Engineer: A phenylalanine stands out on the last helix of our target, a phage baseplate plug family protein from Desulfovibrio. The binder is a nanobody, and both chains are numbered sequentially.

The target sequence is: MLELPLEATVNQEFLVTLGEQDCTVALYQRGAGMYLDLRVGGVTVCQGAICQPGIGIIQAATDTFEGQLYMLDERSRPDQQQAPQWTGLGTRWRLYWLTPEEVDEVETANFEAALNG

The starting nanobody is: QVQLVESGGGLVQAGGSLRLSCAASGYTSSVRVYGWFRQAPGKEREGVAAMFVRTGVTLYADSVKGRFTISRDKGKNTVYLQMDSLKPEDTATYYCAAATNFDLFGGDSHWGQGTQVTVSS

In silico complex, binder last:
Amino acid sequence: MLELPLEATVNQEFLVTLGEQDCTVALYQRGAGMYLDLRVGGVTVCQGAICQPGIGIIQAATDTFEGQLYMLDERSRPDQQQAPQWTGLGTRWRLYWLTPEEVDEVETANFEAALNG
Amino acid sequence: QVQLVESGGGLVQAGGSLRLSCAASGYTSSVRVYGWFRQAPGKEREGVAAMFVRTGVTLYADSVKGRFTISRDKGKNTVYLQMDSLKPEDTATYYCAAATNFDLFGGDSHWGQGTQVTVSS
């Protein structure tokens, strides 16, 4: 799991290498919503994806991006997660990339619990 | 879109075996997990088995572990459920399902029409 360093600003765009993927990430707040755009090697993967705490940001099926992005509220309990605000980016709200292996591990555990819960 | 068609259901004696097939077509390259679910009359739909496409990891409901095997023929885009040592309590309509977001239980999963399995005592 890799943290993407964020600045506390309303808009930011940065390059980051996630595994072997050269990515351009834009993160911006519009009204109450925090949104993310992702390109991999210049190919658009998503635009305007809502960043909900603890929910995978990349919801559409894609062959272009491996892994998943998560925005987590580091201050709150798991059942009290709050929507991100630009003033808390990089401190309260942090952005993480999970590798495909890490996503598979998380989803496998979630599935086994649902299957036998 | 992904389309799923189940086959292989039928009537079988307790202790017998049956193999269900699920032919997948459409945009199958985006599927992350395949699964089998079942629903008996008057009961809620329950998960039976799943296979994660990238890792090949298989998961089973406790009630079927050791008796059922999920497998996939990569070349034919077909998922199987081998059911051995069948019991009357395995009687249900069996559904094949696929998800592109790992969430077979969610509303965005794709489902077949179902195939009936009846196990007589």
């Amino acid at each position: 799991m890799l943290e993407l360093p964020l600045e506390a600003t309303v808009n930011q765009e940065f390059l980051v290498t996630l595994g072997e993927q050269d990515c351009t990430v834009a993160l911006y707040q519009r009204g109450a919503g925090m949104y993310l755009d992702l390109r991999v090697g210049g190919v658009t993967v998503c635009q305007g994806a809502i960043c909900q705490p603890g929910i995978g940001i990349i919801q559409a099926a894609t062959d272009t991006f491996e892994g998943q992005l998560y925005m987590l509220d580091e201050r709150s309990r798991p059942d009290q997660q709050q929507a991100p605000q630009w003033t808390g980016l990089g401190t309260r709200w942090r952005l993480y990339w999970l590798t495909p292996e890490e996503v598979d591990e998380v989803e496998t555990a979630n599935f086994e619990a649902a299957l036998n819960g | 879109q992904v389309q799923l068609v189940e086959s292989g259901g039928g009537l079988v004696q307790a202790g017998g075996s049956l193999r269900l097939s699920c032919a997948a077509s459409g945009y199958t390259s985006s599927v992350r997990v395949y699964g089998w679910f079942r629903q008996a009359p008057g009961k809620e739909r329950e998960g039976v088995a799943a296979m994660f496409v990238r890792t090949g990891v298989t998961l089973y409901a406790d009630s079927v572990k050791g008796r059922f095997t999920i497998s996939r023929d990569k070349g034919k885009n077909t998922v199987y459920l081998q059911m051995d040592s069948l019991k009357p309590e395995d009687t249900a309509t069996y559904y094949c399902a696929a998800a592109t977001n790992f969430d077979l239980f969610g509303g965005d999963s794709h489902w077949g029409q179902g195939t009936q399995v009846t196990v007589s005592s």

Analyst: That residue is the target's F111, a greasy ring on a helix that also carries the acidic E101, D104 and E107. All structures and outcomes here are computed by comparing modelled interfaces, and none is measured.

Engineer: Each mutant is built on the best design so far, the incumbent. Take F to H at position 52, T to A at position 55 and F to L at position 105. What do the original residues touch?

Analyst: The binder's F52 lies against the target's E107, T108 and F111, its T55 against D104, and its F105 against F111 and A114. The mutant is predicted to impair binding. It has no reliable pose, so although each side chain shrinks, I cannot single one out.

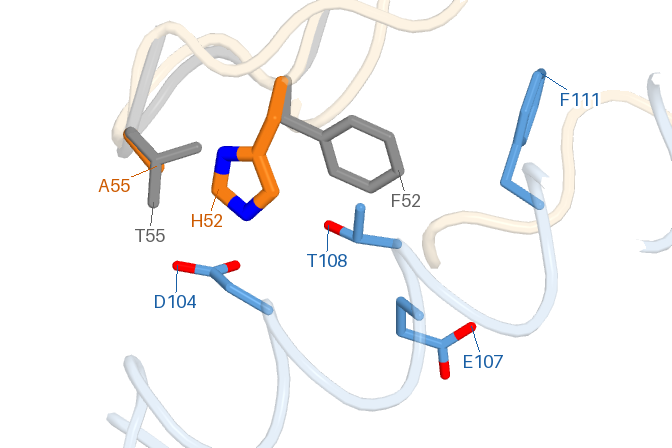
F to H at position 52 and T to A at position 55 near the target's D104, E107, T108 and F111, with old side chains gray, new ones orange and target residues blue. Dashes in these pictures mark polar contacts in a single prediction; the text goes by what most predictions agree on, which may be fewer bonds.

Engineer: What about R to N at position 32, R to F at position 54 and L to I at position 59?

Analyst: The binder's R32 grazes the target's T62, R54 forms salt bridges with E101 and D104, and L59 rests on T108, F111 and E112. Predicted binding is reduced, and the placement becomes uncertain. Removing positive charge beside an acidic helix is a plausible cause.

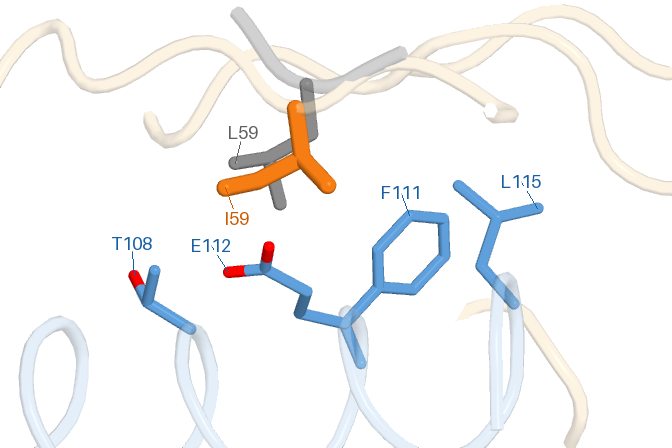
L to I at position 59 beside the target's T108, F111, E112 and L115.

Engineer: And A to I at position 50, L to Y at position 59 and T to W at position 100?

Analyst: The binder's A50 and L59 both meet the target's F111, while T100 touches the target's A61. This is a large predicted loss, with no dependable structure. Every replacement is bulkier, so crowding may be responsible.

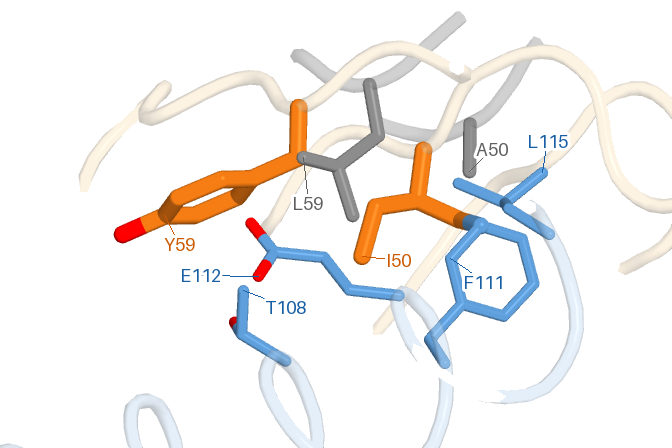
L to Y at position 59 and A to I at position 50 near the target's T108, F111, E112 and L115.

Engineer: How does L to I at position 104 fare alone?

Analyst: The binder's L104, in CDR3, leans on the target's F111. The substitution is computed to be unfavorable, and the pose is unresolved. Isoleucine branches closer to the backbone and may fit this arrangement poorly.

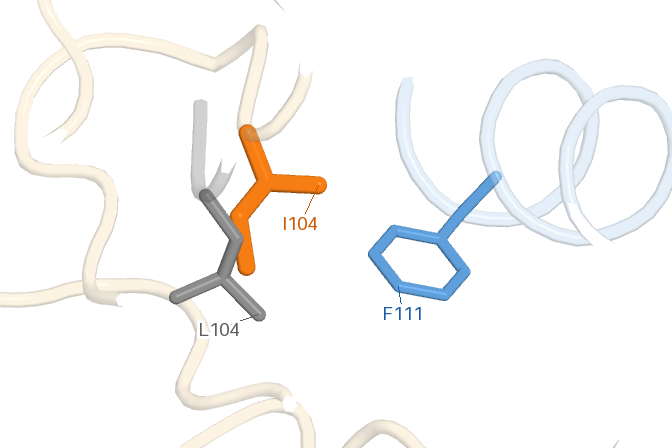
L to I at position 104 beside the target's F111.

Engineer: Consider F to L at position 52, F to I at position 102 and L to E at position 104.

Analyst: The binder's F52 and L104 share the target's F111, and F102 covers V103 and E107. The result is a predicted loss without a clear binding mode. Losing aromatic surface could matter, as could bringing a negative charge toward the acidic helix.

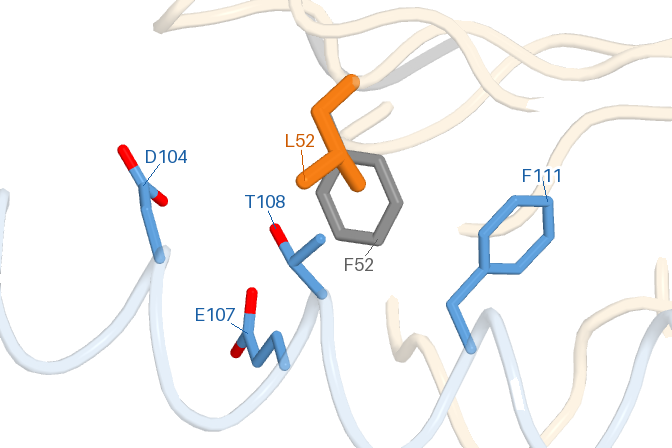
F to L at position 52 near the target's D104, E107, T108 and F111.

Engineer: What does F to H at position 52 do by itself?

Analyst: The old ring spans the target's E107, T108 and F111. Predicted binding is essentially unchanged, so the incumbent stays. The pose shifts, with the binder's H52 touching the target's D104 and hydrogen bonding to E107. The binder's R32 reaches E107 and V33 reaches F111, but R54 leaves P100 and E101. These exchanges seem to cancel.

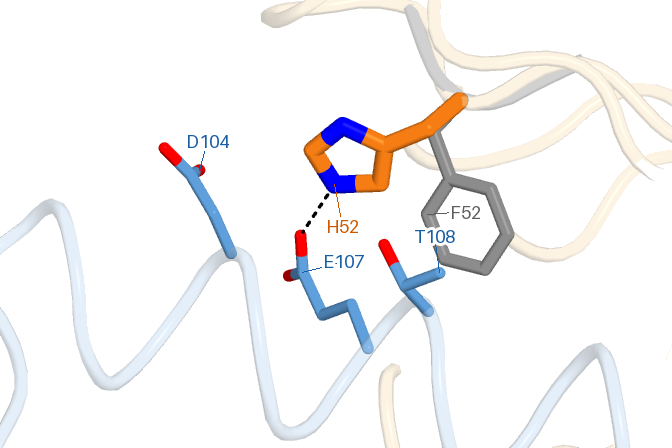
F to H at position 52 with the target's D104, E107 and T108, the old binder laid onto the new pose.

Engineer: And R to M at position 54?

Analyst: The binder's R54 lies on the target's P100 and pairs with E101 and D104. The substitution is predicted to impair binding, and no trustworthy pose emerges. Methionine is long and flexible but neutral, which suggests that the charge matters.

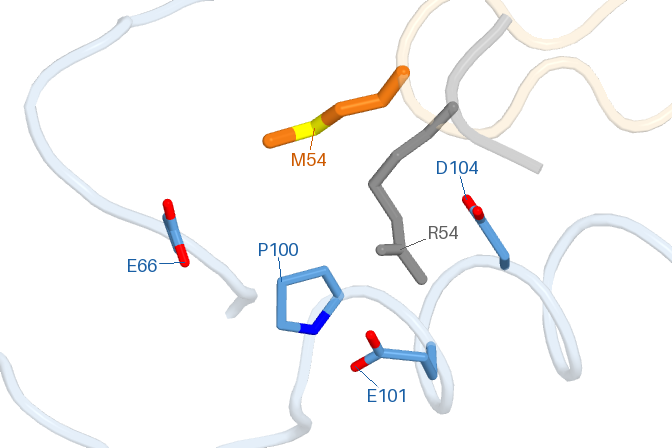
R to M at position 54 near the target's P100, E101 and D104.

Engineer: Take T to I at position 55, L to Y at position 59 and F to Y at position 105.

Analyst: The binder's T55 touches the target's D104, while L59 and F105 both contact F111. The mutant is computed to be strongly unfavorable, and its position is uncertain. Tyrosine at 59 recurs from the earlier large loss, making it a suspect, though it is not isolated.

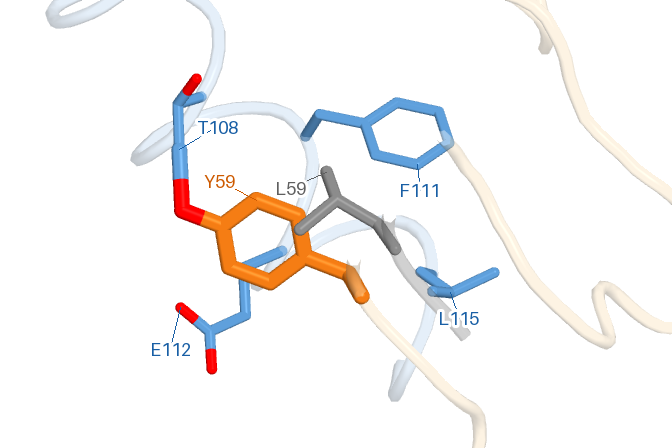
L to Y at position 59 beside the target's T108, F111, E112 and L115.

Engineer: What of F to M at position 52, T to V at position 100 and F to R at position 102?

Analyst: The binder's F52 and F102 lie along the helix, both touching the target's E107, and T100 meets the target's A61. Predicted binding is reduced, with no settled pose. The added positive charge may not make up for the missing rings.

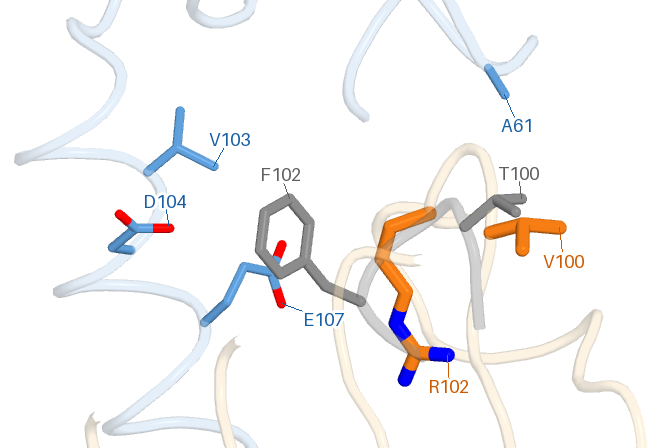
F to R at position 102 and T to V at position 100 near the target's A61, V103, D104 and E107.

Engineer: How about S to F at position 29, A to M at position 50 and T to N at position 55?

Analyst: The binder's S29 has no consistent partner, A50 touches the target's F111, and T55 touches D104. This is a predicted loss, and the complex is too uncertain to interpret. Position 50 may have little room, but that is a guess.

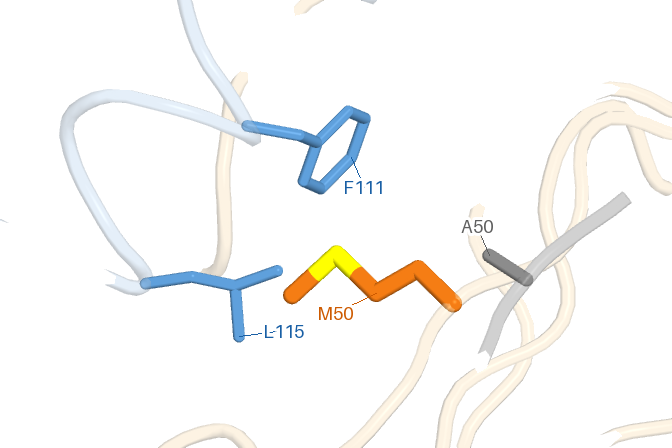
A to M at position 50 near the target's F111 and L115.

Engineer: Consider F to H at position 52, G to V at position 107 and D to F at position 108.

Analyst: The binder's F52 sits on the target's E107, T108 and F111, while its G107 and D108, in CDR3, make no lasting contact. The mutant is predicted to improve binding greatly and becomes the incumbent, with all its substitutions carried forward.

The pose shifts. The binder's F108 now lies against the target's F111, and V107 brushes it. H52 hydrogen bonds to the target's E107, and the binder's R32 forms salt bridges with D104 and E107, though A50 leaves F111. Since histidine alone is neutral, the gain probably depends on the new hydrophobic side chains, perhaps in cooperation with it.

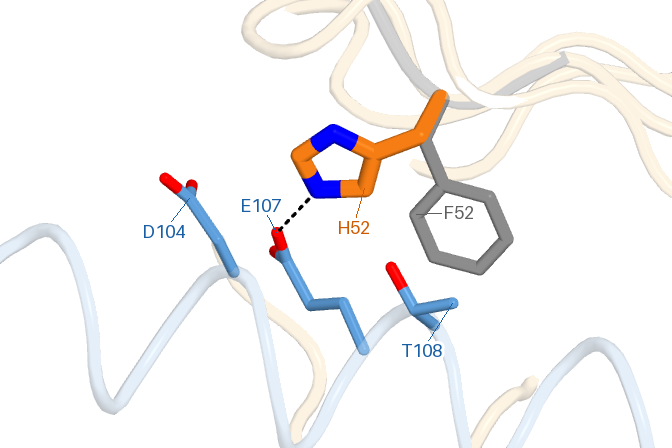
F to H at position 52 beside the target's D104, E107 and T108, the old binder laid onto the new pose.

Engineer: From that incumbent, what does V to G at position 33 do?

Analyst: The binder's V33, in CDR1, presses on the target's F111. Predicted binding is improved, and G33 joins the incumbent. Glycine only skims the ring, but the binder's H52 and L59 now reach it, and F37 reaches the target's A114. Removing the side chain may let the helix settle closer, outweighing the lost salt bridges from the binder's R32 to D104 and R54 to E101.

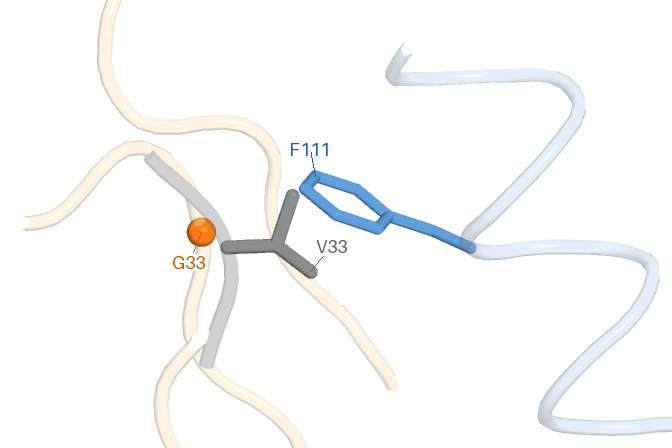
V to G at position 33 beside the target's F111.

Engineer: And L to F at position 59, N to W at position 101 and F to L at position 102?

Analyst: The binder's L59 touches the target's F111 and E112. In this pose CDR3 runs beside a target loop, with N101 hydrogen bonding to G56 and Q59, and F102 resting on Q68, Y70 and V103. The outcome is a large predicted loss. The binder's F59 adds contact with the target's T108, but W101 loses those hydrogen bonds and L102 leaves Q68 and V103. A loosened CDR3 is the likely cost.

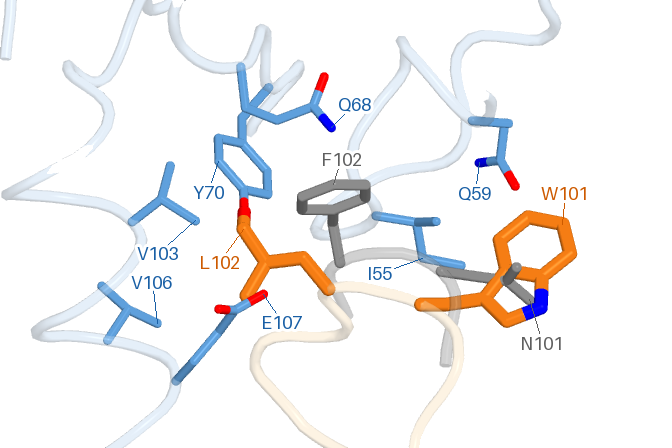
F to L at position 102 and N to W at position 101 among the target's Q59, Q68, Y70, V103 and E107.

Engineer: What about V to L at position 107?

Analyst: In the incumbent, the binder's V107 nestles against the target's N110, F111 and A114. The substitution is computed to be unfavorable. Leucine keeps only A114, and the binder's N101 loses its hold on the target's G56 and Q59. The longer side chain may push CDR3 out of place.

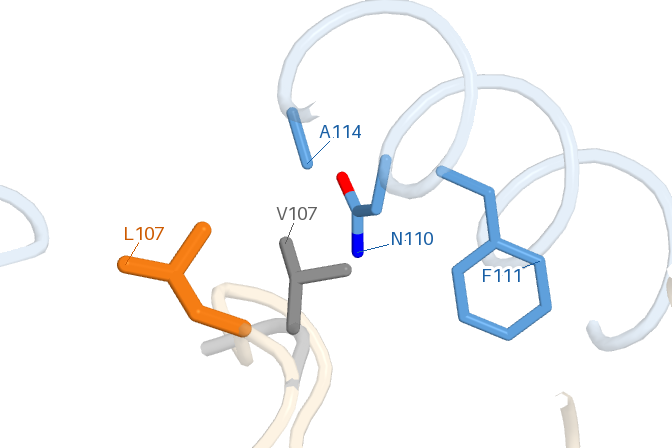
V to L at position 107 beside the target's N110, F111 and A114.

Engineer: Take A to S at position 99, F to Y at position 102 and L to I at position 104.

Analyst: The binder's A99 touches the target's F111, and F102 lies on Q68, Y70 and V103. L104 now sits among the target's G54, Y70, L72 and V106. This is a predicted gain, and the mutant becomes the incumbent.

The new residues keep nearly the same contacts, including backbone hydrogen bonds to the target's G54 and G56, although I104 leaves L72. The salt bridges from the binder's R32 to D104 and R54 to E101 return, which may help, but no single substitution earns the credit. Isoleucine at 104 is unfavorable in the starting design, so its effect may depend on its surroundings.

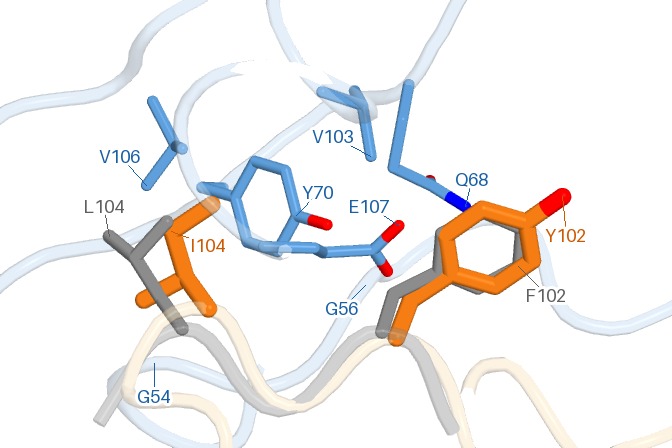
F to Y at position 102 and L to I at position 104 among the target's G54, G56, Q68, Y70, V103 and V106.

Engineer: What happens with F to D at position 108, restoring the starting residue?

Analyst: The binder's F108 covers the target's F111 and A114. The reversal is predicted to impair binding. Aspartate finds no stable partner, and the binder's R32 loses its salt bridge to D104. This isolates the phenylalanine's contribution, probably the burial of a nonpolar patch that a carboxylate suits badly.

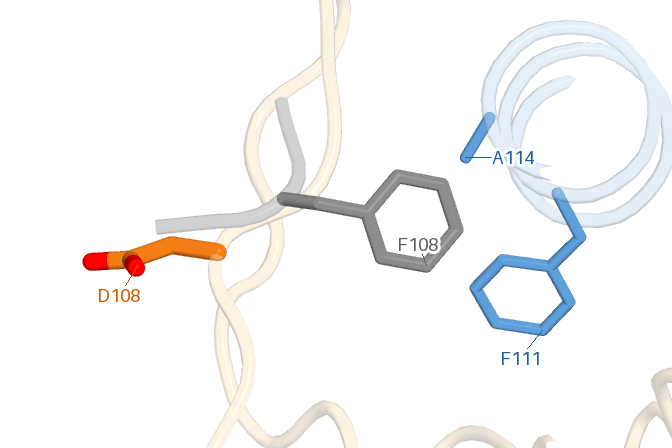
F to D at position 108 near the target's F111 and A114.

Engineer: How about R to H at position 32, D to F at position 103 and I to F at position 104?

Analyst: The binder's R32 pairs with the target's D104 and E107, D103 touches I55, and I104 fits against G54, Y70 and V106. Predicted binding is sharply reduced. The binder's H32 hydrogen bonds to E107 but forms no salt bridge. F103 takes over much of the isoleucine's place, and F104 moves toward the target's P78 and Q81. Both the slipped loop and the lost charge could contribute.

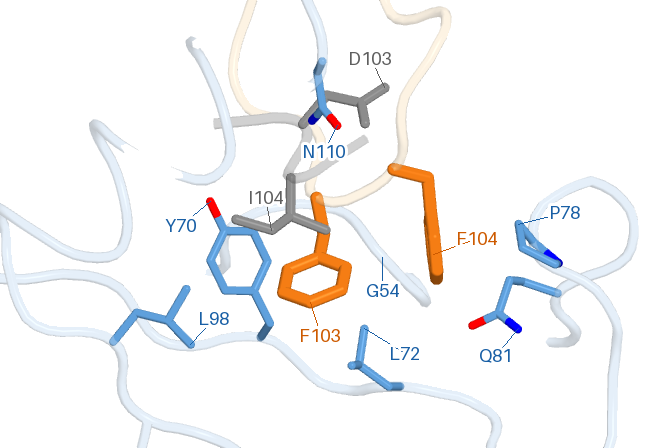
I to F at position 104 and D to F at position 103 near the target's G54, Y70, L72, P78 and Q81, the old binder laid onto the new pose.

Engineer: And H to F at position 52, S to L at position 99 and I to L at position 104?

Analyst: The binder's H52 hydrogen bonds to the target's E107 and touches D104 and F111. S99 also meets F111, and I104 lies by the target's Y70 and V106. The mutant is computed to be strongly unfavorable. The binder's F52 cannot form that hydrogen bond, both it and L99 leave F111, and R32 loses its salt bridge to D104. L104 keeps the isoleucine's contacts, so the other substitutions are likelier causes.

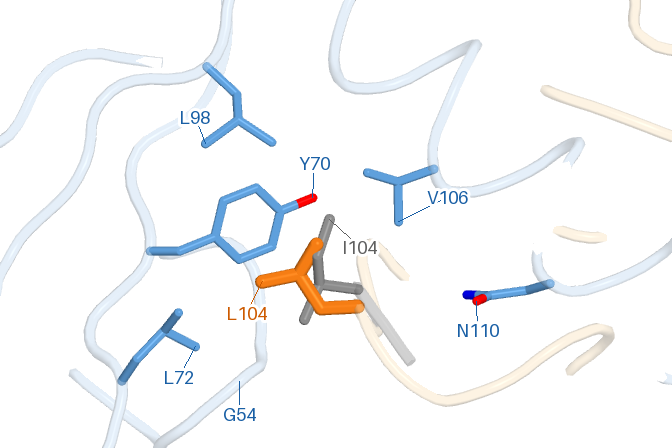
I to L at position 104 among the target's G54, Y70, L72 and V106.

Engineer: What does T to I at position 55 do alone?

Analyst: The binder's T55 rests against the target's D104. Predicted binding is about the same, and the incumbent stays. Isoleucine keeps that contact, suggesting that the threonine's hydroxyl adds little.

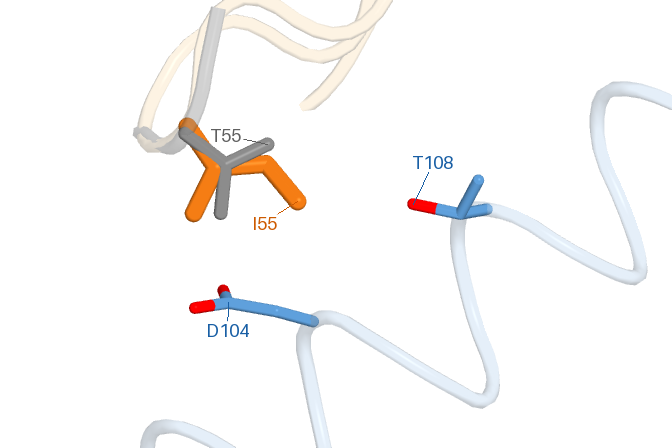
T to I at position 55 near the target's D104 and T108.

Engineer: Which design comes out best overall?

Analyst: The incumbent, which differs from the start by G33, H52, S99, Y102, I104, V107 and F108. Its predicted binding is greatly improved, and its interface is modelled with confidence.

Its sequence is: QVQLVESGGGLVQAGGSLRLSCAASGYTSSVRGYGWFRQAPGKEREGVAAMHVRTGVTLYADSVKGRFTISRDKGKNTVYLQMDSLKPEDTATYYCAASTNYDIFGVFSHWGQGTQVTVSS

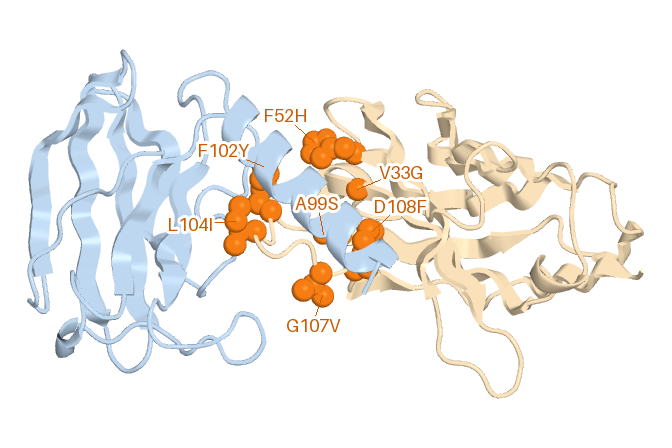
The whole final complex, with the target pale blue, the binder pale orange and the side chains that differ from the start as orange spheres.

Engineer: So what does this target want from a binder?

Analyst: The predictions favor nonpolar cover around the target's F111 and A114, from phenylalanine at binder position 108, leucine at 59 and a compact valine at 107, with glycine at 33 leaving room. Facing the target's E101, D104 and E107, they favor arginines at binder positions 32 and 54 and a hydrogen-bonding histidine at 52, while 55 accepts threonine or isoleucine. Beside the target's G54, G56 and Y70, they favor a CDR3 held by backbone hydrogen bonds, with an aromatic residue at 102 and a branched aliphatic one at 104.

They disfavor aspartate at binder position 108, leucine at 107 and losing the charge at 54. Bulkier residues at 50, 59, 99, 101 and 103 also look risky, though that evidence comes only from combined substitutions.